# Computed Substitutions in a Minibinder Against an HxlR-Family Transcriptional Regulator

The target is a transcriptional regulator of the HxlR family from Pseudomonadota.

Target sequence: MTRQSKQEITCPMDALLRLLMGPWTTYILWTLRQRGPLRFGVLKREVGGISSRMLTERLRTLEEAQVIFREYYPSIPPEVTYGLTRRGLELREVLDALDTLARRWNAEDTDGEVIARELSLAVTN

Starting binder sequence: NKKKKLEKFYSMAMSKIMELYAKGGNYTPKEEEASRELAELINIMGYLLENMDDDDDDVDLDEELEARFEEALKILNA

A model of the two together, with the target as the first chain:
């Protein structure tokens, strides 16, 4: 008996990119890779510029994807930290490559003024 | 105002957690998850209370936190 086996074909790259889209998500992951597990307030300060609403939403999404965990400590007050799961740690190579490239481009831009601040071919002048 | 409301939720959440610690009873998996949710909400609300002078981007989070808090309490008070 022949089964019609139609997997919903989702490009694996598309699924991963949808998870990682947005500078906050990747930056949260990079921060957790560098610092290990962090409490909400510490994570918010380390990422910088992210709102509490956005951080809460991203952490929920990342936990649902099993990329981060939350660890609960029944102290007074109770403590919760967020860290990378084993699955989240597999992103290490991607995050390290991004860090390397970002450092290289930053060095080039600091030397060469390719970024259009004052020198510009810019839209208005 | 938003700070008074958040202080109330924080105090209620802490009171419930302390009640649960004192009982030390057997919890269903659903109750365990609700208590962990409550713990996370305490951490978030505590941060917000310490940093409330940052004006504008957390208003919707207060309403979201309220909904999450009410759901956790519904489970724990059942």
């Amino acid at each position: 008996m022949t089964r019609q086996s139609k997997q919903e074909i989702t490009c694996p790259m598309d699924a991963l990119l949808r998870l990682l889209m947005g500078p906050w998500t990747t930056y949260i992951l990079w921060t957790l890779r560098q610092r290990g597990p962090l409490r909400f307030g510490v994570l918010k300060r380390e990422v910088g510029g992210i709102s509490s609403r956005m951080l809460t939403e991203r952490l929920r999404t990342l936990e649902e994807a099993q990329v981060i965990f939350r660890e609960y400590y029944p102290s007074i007050p109770p403590e919760v930290t967020y860290g990378l799961t084993r699955r989240g740690l597999e992103l290490r190579e991607v995050l390290d490559a991004l860090d390397t490239l970002a450092r290289r481009w930053n060095a080039e831009d600091t030397d060469g003024e390719v970024i259009a601040r004052e020198l510009s071919l810019a839209v208005t002048n | 105002n938003k700070k008074k409301k958040l202080e109330k939720f924080y105090s209620m959440a802490m009171s419930k957690i302390m009640e649960l610690y004192a009982k030390g009873g057997n919890y269903t998996p659903k109750e365990e998850e609700a208590s962990r949710e409550l713990a996370e909400l305490i951490n978030i609300m505590g941060y917000l209370l310490e940093n409330m002078d940052d004006d504008d981007d957390d208003v919707d989070l207060d309403e979201e936190l309220e909904a999450r808090f009410e759901e956790a309490l519904k489970i724990l008070n059942a």

All structures and binding effects reported here are computed with a model; none is measured.

## 1. Asparagine 43 to aspartate, arginine 68 to threonine

The substitutions asparagine 43 to aspartate and arginine 68 to threonine, made together, likely leave complex formation essentially unaffected, so the incumbent (the best design so far, here the starting binder) stays. In the incumbent, binder Asn43 on helix 2 hydrogen-bonds to the backbone of target Pro78 and Val80 and packs against Glu79. Asp43 instead forms a salt bridge with target Arg39. On helix 3, binder Arg68 sits near target Arg60 and Arg70, all positively charged, whereas Thr68 makes only slight contact with Arg60. The new salt bridge may offset the lost hydrogen bonds.

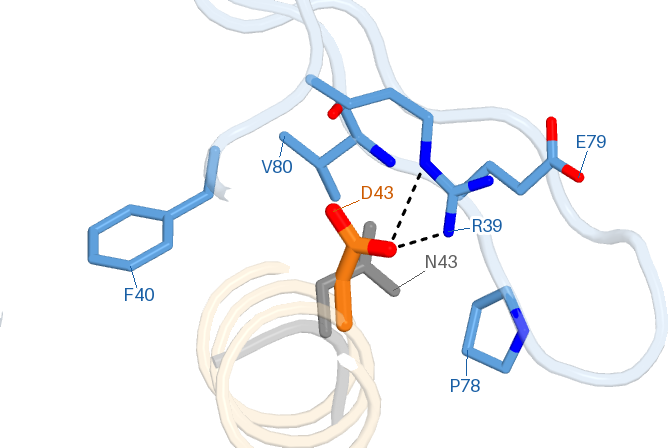
Asparagine 43 to aspartate, with the old side chain in gray, the new one in orange and target residues including Arg39, Pro78, Glu79 and Val80 in blue. Each close-up shows one of several predicted models, with close polar atoms joined by dashes; the discussion ignores those that don't recur across predictions.

## 2. Alanine 39 to leucine

The predicted outcome of alanine 39 to leucine is a large loss of binding to the target, and the incumbent stays. Binder Ala39 lies on helix 2, where its small side chain packs against target Tyr72 and Pro78. For the Leu39 mutant the model gives no reliable placement on the target, so its contacts cannot be read. A plausible inference is that the bulkier side chain does not fit this close contact.

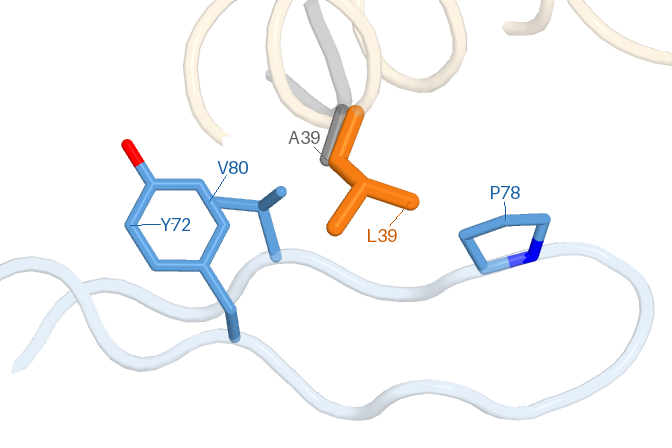
Alanine 39 to leucine, shown near target Tyr72, Pro78 and Val80.

## 3. Glutamate 40 to asparagine, leucine 61 to methionine

With glutamate 40 to asparagine and leucine 61 to methionine installed, the binder is predicted to prove far inferior, and the incumbent stays. Binder Glu40 on helix 2 forms a salt bridge with target Arg70 and both hydrogen-bonds to and packs against Tyr82. Leu61 on helix 3 packs against target Ser52. The mutant has no dependable modelled pose. Asparagine is uncharged and cannot replace the salt bridge to Arg70, which may contribute, but the pair does not show how much each substitution matters.

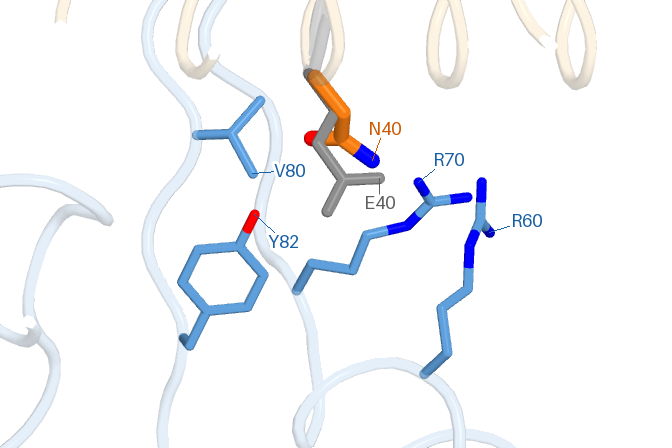
Glutamate 40 to asparagine, laid onto the earlier design's pose near target Arg60, Arg70, Val80 and Tyr82.

## 4. Tyrosine 10 to isoleucine, tyrosine 47 to glutamine

Predicted binding to the target under tyrosine 10 to isoleucine plus tyrosine 47 to glutamine is severely impaired, and the incumbent stays. Binder Tyr10 on helix 1 only grazes target Pro77. Tyr47 on helix 2 does more, packing its ring against target Phe40, Gly41 and Lys44. The model cannot place this mutant with confidence. Glutamine lacks an aromatic ring to set against Phe40, a likely part of the problem, though the two substitutions are not separated.

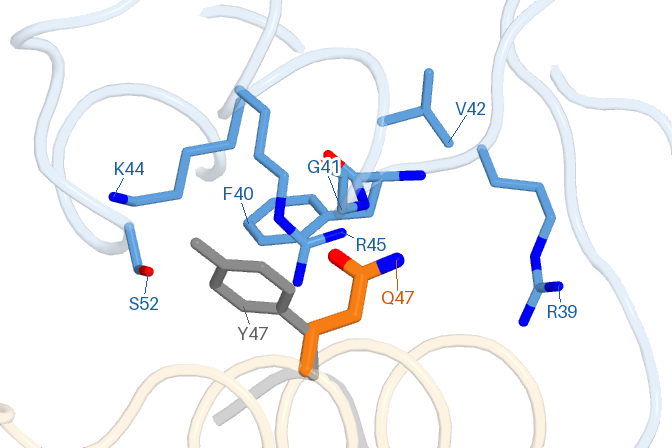
Tyrosine 47 to glutamine, laid onto the earlier design's pose near target residues including Phe40, Gly41 and Lys44.

## 5. Alanine 39 to glutamine, aspartate 57 to glutamate

It is alanine 39 to glutamine together with aspartate 57 to glutamate that is being evaluated, and the resulting binder is predicted to be a much looser binder of the target than the running best, which stays. Ala39 again gives up its packing against target Tyr72 and Pro78, while Asp57, in the loop before helix 3, packs against target Ser51. The mutant's pose is too uncertain to interpret. Like leucine, glutamine is much larger than alanine, so crowding at position 39 remains a reasonable inference.

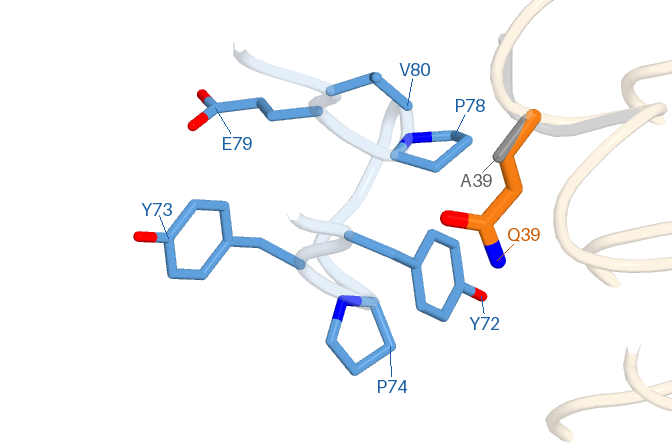
Alanine 39 to glutamine, laid onto the earlier design's pose near target residues including Tyr72, Pro78 and Val80.

## 6. Glutamate 33 to glutamine, glutamate 40 to methionine

Per the model, glutamate 33 to glutamine with glutamate 40 to methionine probably impairs recognition of the target badly, and the incumbent stays. Both glutamates lie on helix 2 and form salt bridges with target Arg70; Glu40 also engages Tyr82. Neither Gln33 nor Met40 keeps a steady contact with the target. The pose shifts, and three other binder contacts disappear: the Tyr21 hydrogen bond to the backbone of Pro74, the Glu37 salt bridge with Arg70 and the Tyr47 packing on Phe40. Removing two negative charges facing Arg70 may underlie the loss.

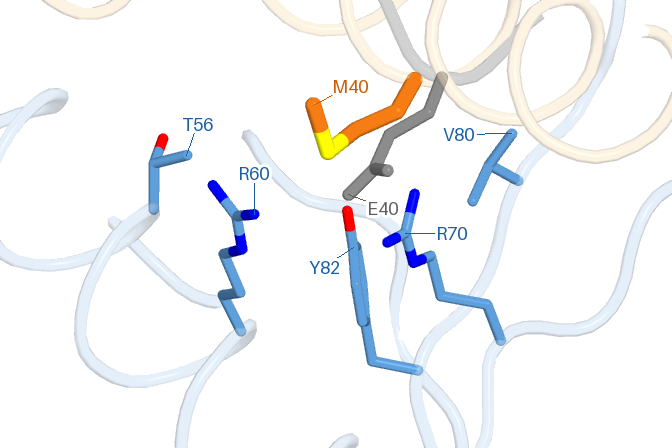
Glutamate 40 to methionine, shown near target residues including Arg70, Val80 and Tyr82.

## 7. Aspartate 60 to glutamate

Aspartate 60 to glutamate likely favors complex formation, and the mutant becomes the new incumbent. Binder Asp60, on helix 3, packs against target Arg53. Glu60 itself makes no steady target contact, but nearby binder Asp62 now packs against Arg53 and forms a salt bridge with it. The Tyr21 hydrogen bond to the backbone of Pro74 is lost. The gain may come from the new charge pairing at Arg53, an indirect effect rather than a contact made by Glu60.

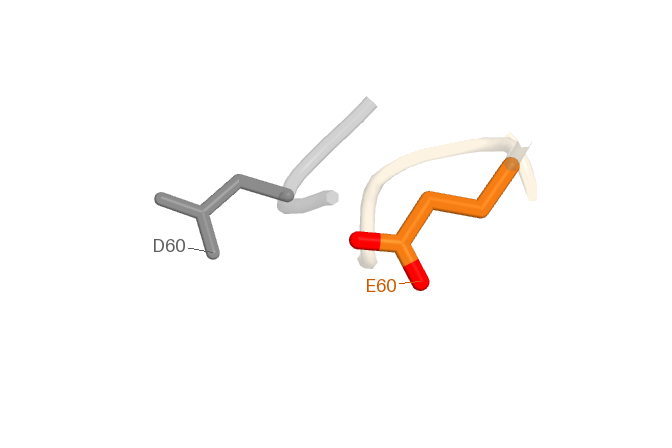
Aspartate 60 to glutamate, with the old binder laid onto the new pose and no target residue close enough to be drawn.

## 8. Leucine 48 to methionine, aspartate 54 to glutamate

The predicted outcome of leucine 48 to methionine with aspartate 54 to glutamate is a loss of binding to the target, and the incumbent stays. On helix 2, Leu48 and Met48 alike make only slight contact with target Ser52. In the following loop, Asp54 forms a salt bridge with target Lys44 that Glu54 does not keep. Glutamate has the same charge but a longer side chain, and the lost pairing may explain the decline.

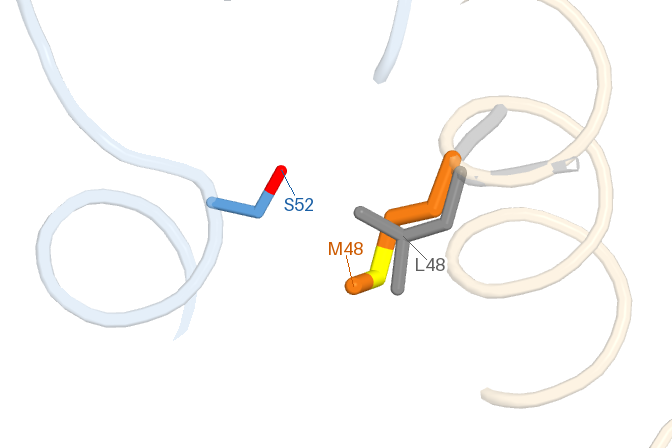
Leucine 48 to methionine, shown near target Ser52.

## 9. Serine 35 to glutamine, glutamate 64 to methionine

With serine 35 to glutamine and glutamate 64 to methionine installed, the binder is predicted to prove superior, and both substitutions are carried forward. Neither original side chain has a steady target contact. Gln35 on helix 2 now lightly touches target Tyr72, while Met64 on helix 3 packs against Thr56 and Glu57. Binder Glu40 also gains packing on Arg70, and Asp58 replaces Asp62 as the partner of Arg53. The nonpolar surface added by Met64 may help, but the shares of the two substitutions are unknown.

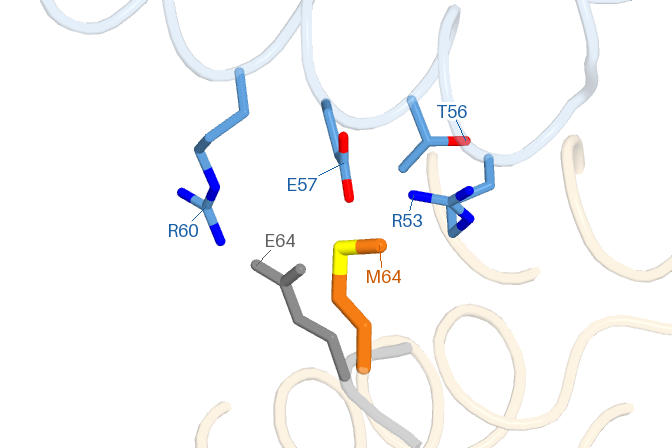
Glutamate 64 to methionine, shown near target Arg53, Thr56, Glu57 and Arg60.

## 10. Isoleucine 17 to aspartate, glutamate 40 to tyrosine

Predicted binding to the target under isoleucine 17 to aspartate plus glutamate 40 to tyrosine is severely impaired, and the incumbent stays. Binder Ile17 on helix 1 packs against target Pro78. Glu40 pairs with Arg70, hydrogen-bonds to Tyr82 and packs against Arg70, Val80 and Tyr82. No trustworthy pose emerges for the mutant. The changes put a charge at a nonpolar contact and remove one facing Arg70; either could be harmful.

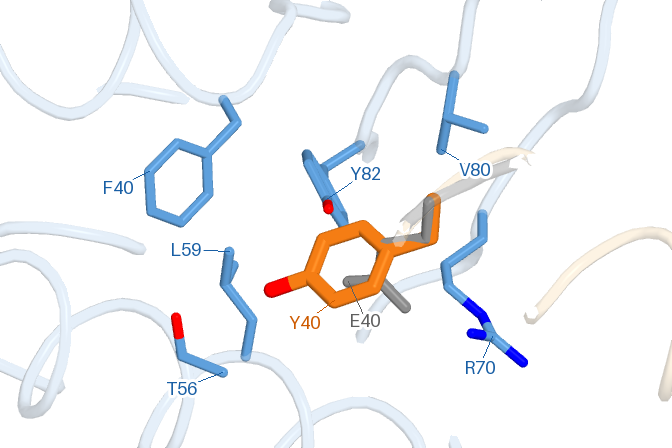
Glutamate 40 to tyrosine, laid onto the earlier design's pose near target residues including Arg70, Val80 and Tyr82.

## 11. Glutamate 40 to arginine, asparagine 43 to glycine

It is glutamate 40 to arginine with asparagine 43 to glycine that is being evaluated, and the resulting binder is predicted to be a much looser binder of the target than the running best, which stays. The mutant adopts a different pose. Arg40 abandons Arg70 and Tyr82, forming a salt bridge with target Glu71 and packing on Glu71 and Tyr72. Gly43 has no side chain to hydrogen-bond to the backbone of Pro78 and Val80, and retains only faint contacts. Repulsion between Arg40 and Arg70 may disfavor the original pose.

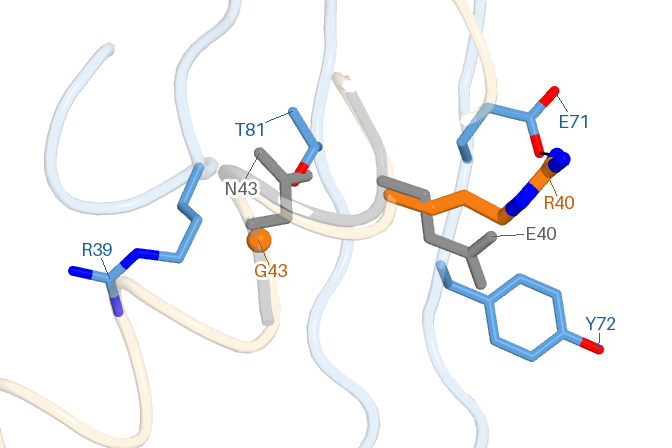
Glutamate 40 to arginine and asparagine 43 to glycine, with the old binder laid onto the new pose near target Arg39, Glu71, Tyr72 and Thr81.

## 12. Arginine 36 to proline, aspartate 62 to isoleucine

Per the model, arginine 36 to proline with aspartate 62 to isoleucine probably enhances recognition of the target, and both substitutions are carried forward. On helix 2, Pro36 packs against target Tyr72 just as Arg36 does. On helix 3, neither Asp62 nor Ile62 has a steady target contact. Elsewhere, binder Tyr21 regains its hydrogen bond to the backbone of Pro74, and Gln35 now hydrogen-bonds to and packs against Tyr72. Against this, Glu33 loses its salt bridge with Arg70, and Asp58 its own with Arg53. These mixed changes do not clearly explain the gain, especially as proline often disrupts helices.

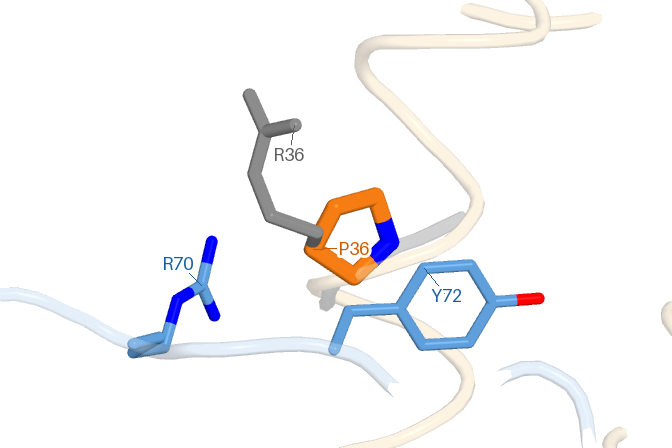
Arginine 36 to proline, shown near target Arg70 and Tyr72.

## 13. Asparagine 43 to lysine, glutamate 60 to glutamine

Asparagine 43 to lysine with glutamate 60 to glutamine likely disfavors complex formation strongly, and the incumbent stays. Asn43 still hydrogen-bonds to the backbone of target Pro78 and Val80, and Glu60 now forms a salt bridge with target Arg53. The mutant cannot be placed reliably. Both substitutions make the binder more positive near target arginines, Arg39 and Arg53, which may be unfavorable; their separate effects are unresolved.

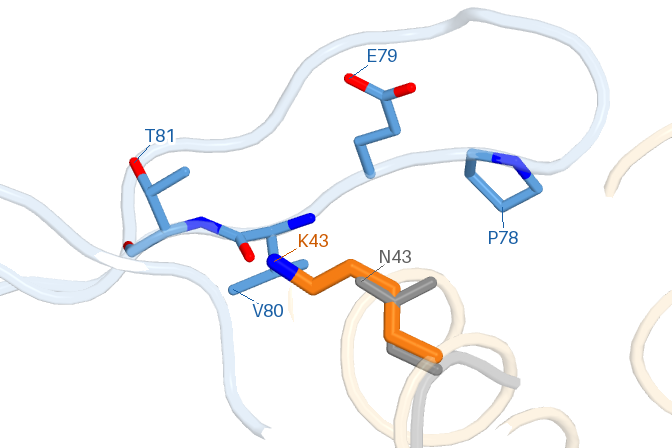
Asparagine 43 to lysine, laid onto the earlier design's pose near target Pro78, Glu79, Val80 and Thr81.

## 14. Methionine 18 to phenylalanine

The predicted outcome of methionine 18 to phenylalanine is no real change in binding to the target, and the incumbent stays. Binder Met18, on helix 1, packs against target Ile76, and Phe18 does the same. Both side chains are large and nonpolar, which probably makes them interchangeable here.

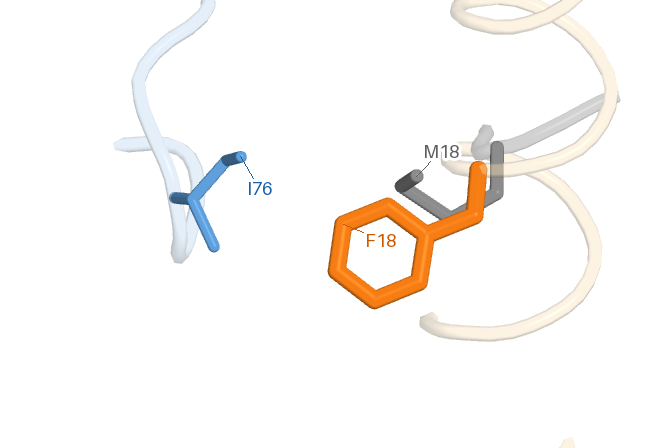
Methionine 18 to phenylalanine, shown near target Ile76.

## 15. Leucine 61 to lysine

With leucine 61 to lysine installed, the binder is predicted to prove far inferior, and the incumbent stays. Binder Leu61 on helix 3 packs against target Ser52, Arg53 and Thr56. The Lys61 mutant has no credible modelled pose. Lysine replaces a nonpolar side chain with a positive charge close to Arg53, a likely source of the loss.

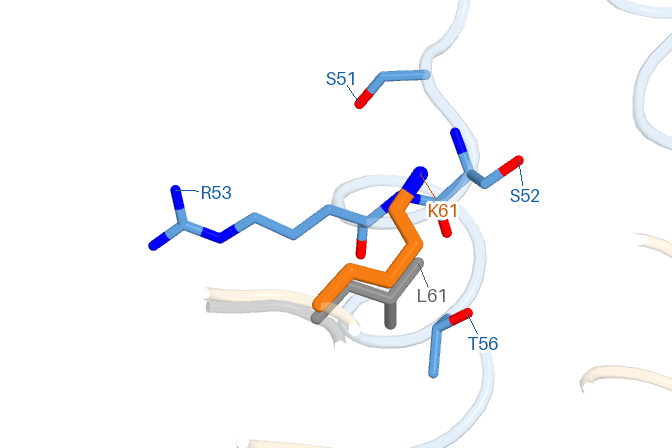
Leucine 61 to lysine, laid onto the earlier design's pose near target Ser51, Ser52, Arg53 and Thr56.

## 16. Isoleucine 44 to phenylalanine, tyrosine 47 to aspartate

Predicted binding to the target under isoleucine 44 to phenylalanine plus tyrosine 47 to aspartate is severely impaired, and the incumbent stays. Both residues lie on helix 2. Phe44 keeps the packing of Ile44 on target Phe40 and adds Ser52. Asp47 gives up the Tyr47 packing on Phe40, Gly41 and Lys44 for a salt bridge with Arg39. Binder Tyr21, Leu61 and Met64 also lose contacts, with Pro74, Thr56 and Glu57 respectively. Losing the aromatic surface at position 47 may cost more than the salt bridge returns.

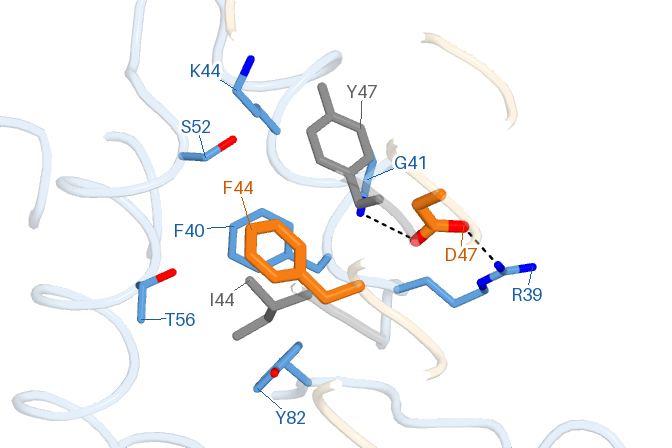
Tyrosine 47 to aspartate and isoleucine 44 to phenylalanine, shown near target residues including Arg39, Phe40, Lys44 and Ser52.

## 17. Tyrosine 47 to tryptophan, arginine 68 to glutamine

It is tyrosine 47 to tryptophan with arginine 68 to glutamine that is being evaluated, and the resulting binder is predicted to be a looser binder of the target than the running best, which stays. Trp47 still packs against target Phe40, Gly41 and Lys44. Gln68 replaces a like-charge approach to Arg60 and Arg70 with a hydrogen bond to Arg60 and packing on it. The Tyr21 hydrogen bond to the backbone of Pro74 disappears, but the contacts as a whole do not account for the decline.

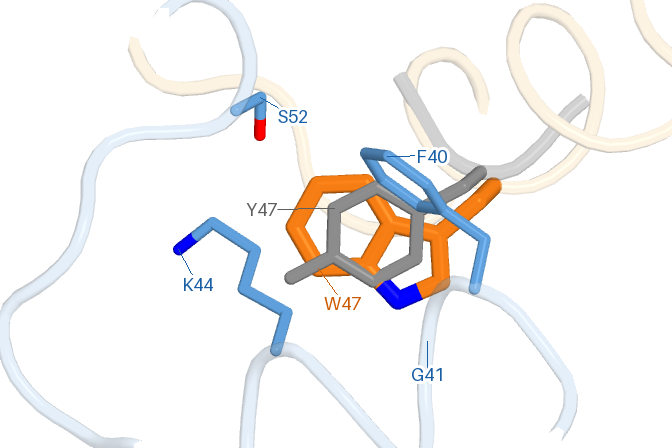
Tyrosine 47 to tryptophan, shown near target Phe40, Gly41, Lys44 and Ser52.

## Final design

The overall best is the incumbent from mutant 12, carrying glutamine 35, proline 36, glutamate 60, isoleucine 62 and methionine 64. It is predicted to bind far better than the starting design.

Final binder sequence: NKKKKLEKFYSMAMSKIMELYAKGGNYTPKEEEAQPELAELINIMGYLLENMDDDDDDVELIEMLEARFEEALKILNA

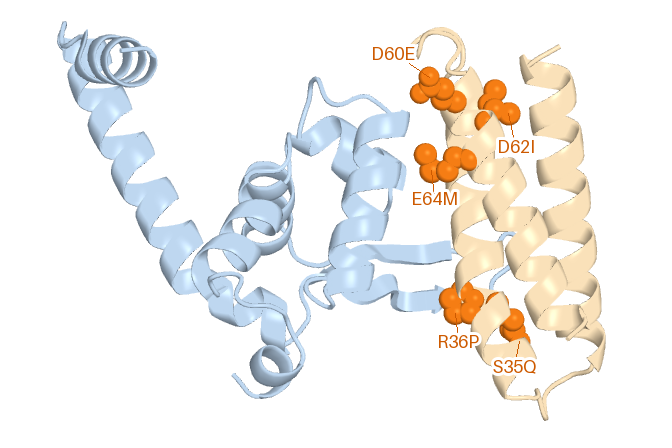
The whole final complex, with the target in pale blue, the binder in pale orange and the side chains that differ from the start as orange spheres.

## What this target wants from a binder

The predictions favor a helix 2 that combines a small residue, a negative charge and an aromatic ring. Position 39 should stay alanine beside target Tyr72 and Pro78: leucine alone fails, and glutamine fails in company. Position 40 should stay glutamate, facing Arg70 and Tyr82; asparagine, methionine, tyrosine and arginine all fare far worse, though always alongside another substitution. Position 47 favors tyrosine against Phe40, with tryptophan less damaging than glutamine or aspartate, again in paired tests. At position 43, asparagine suits the backbone of Pro78 and Val80; aspartate appears tolerable, while glycine and lysine occur only in failing pairs.

Helix 1 favors large nonpolar side chains at position 18, against Ile76, and probably at 17, against Pro78. On helix 3, leucine 61 should not become lysine, glutamate 60 is favored over aspartate, and methionine 64 belongs to a favorable pair. Near target Arg53 and Arg70, negative charge is generally the safer choice and added positive charge is best avoided.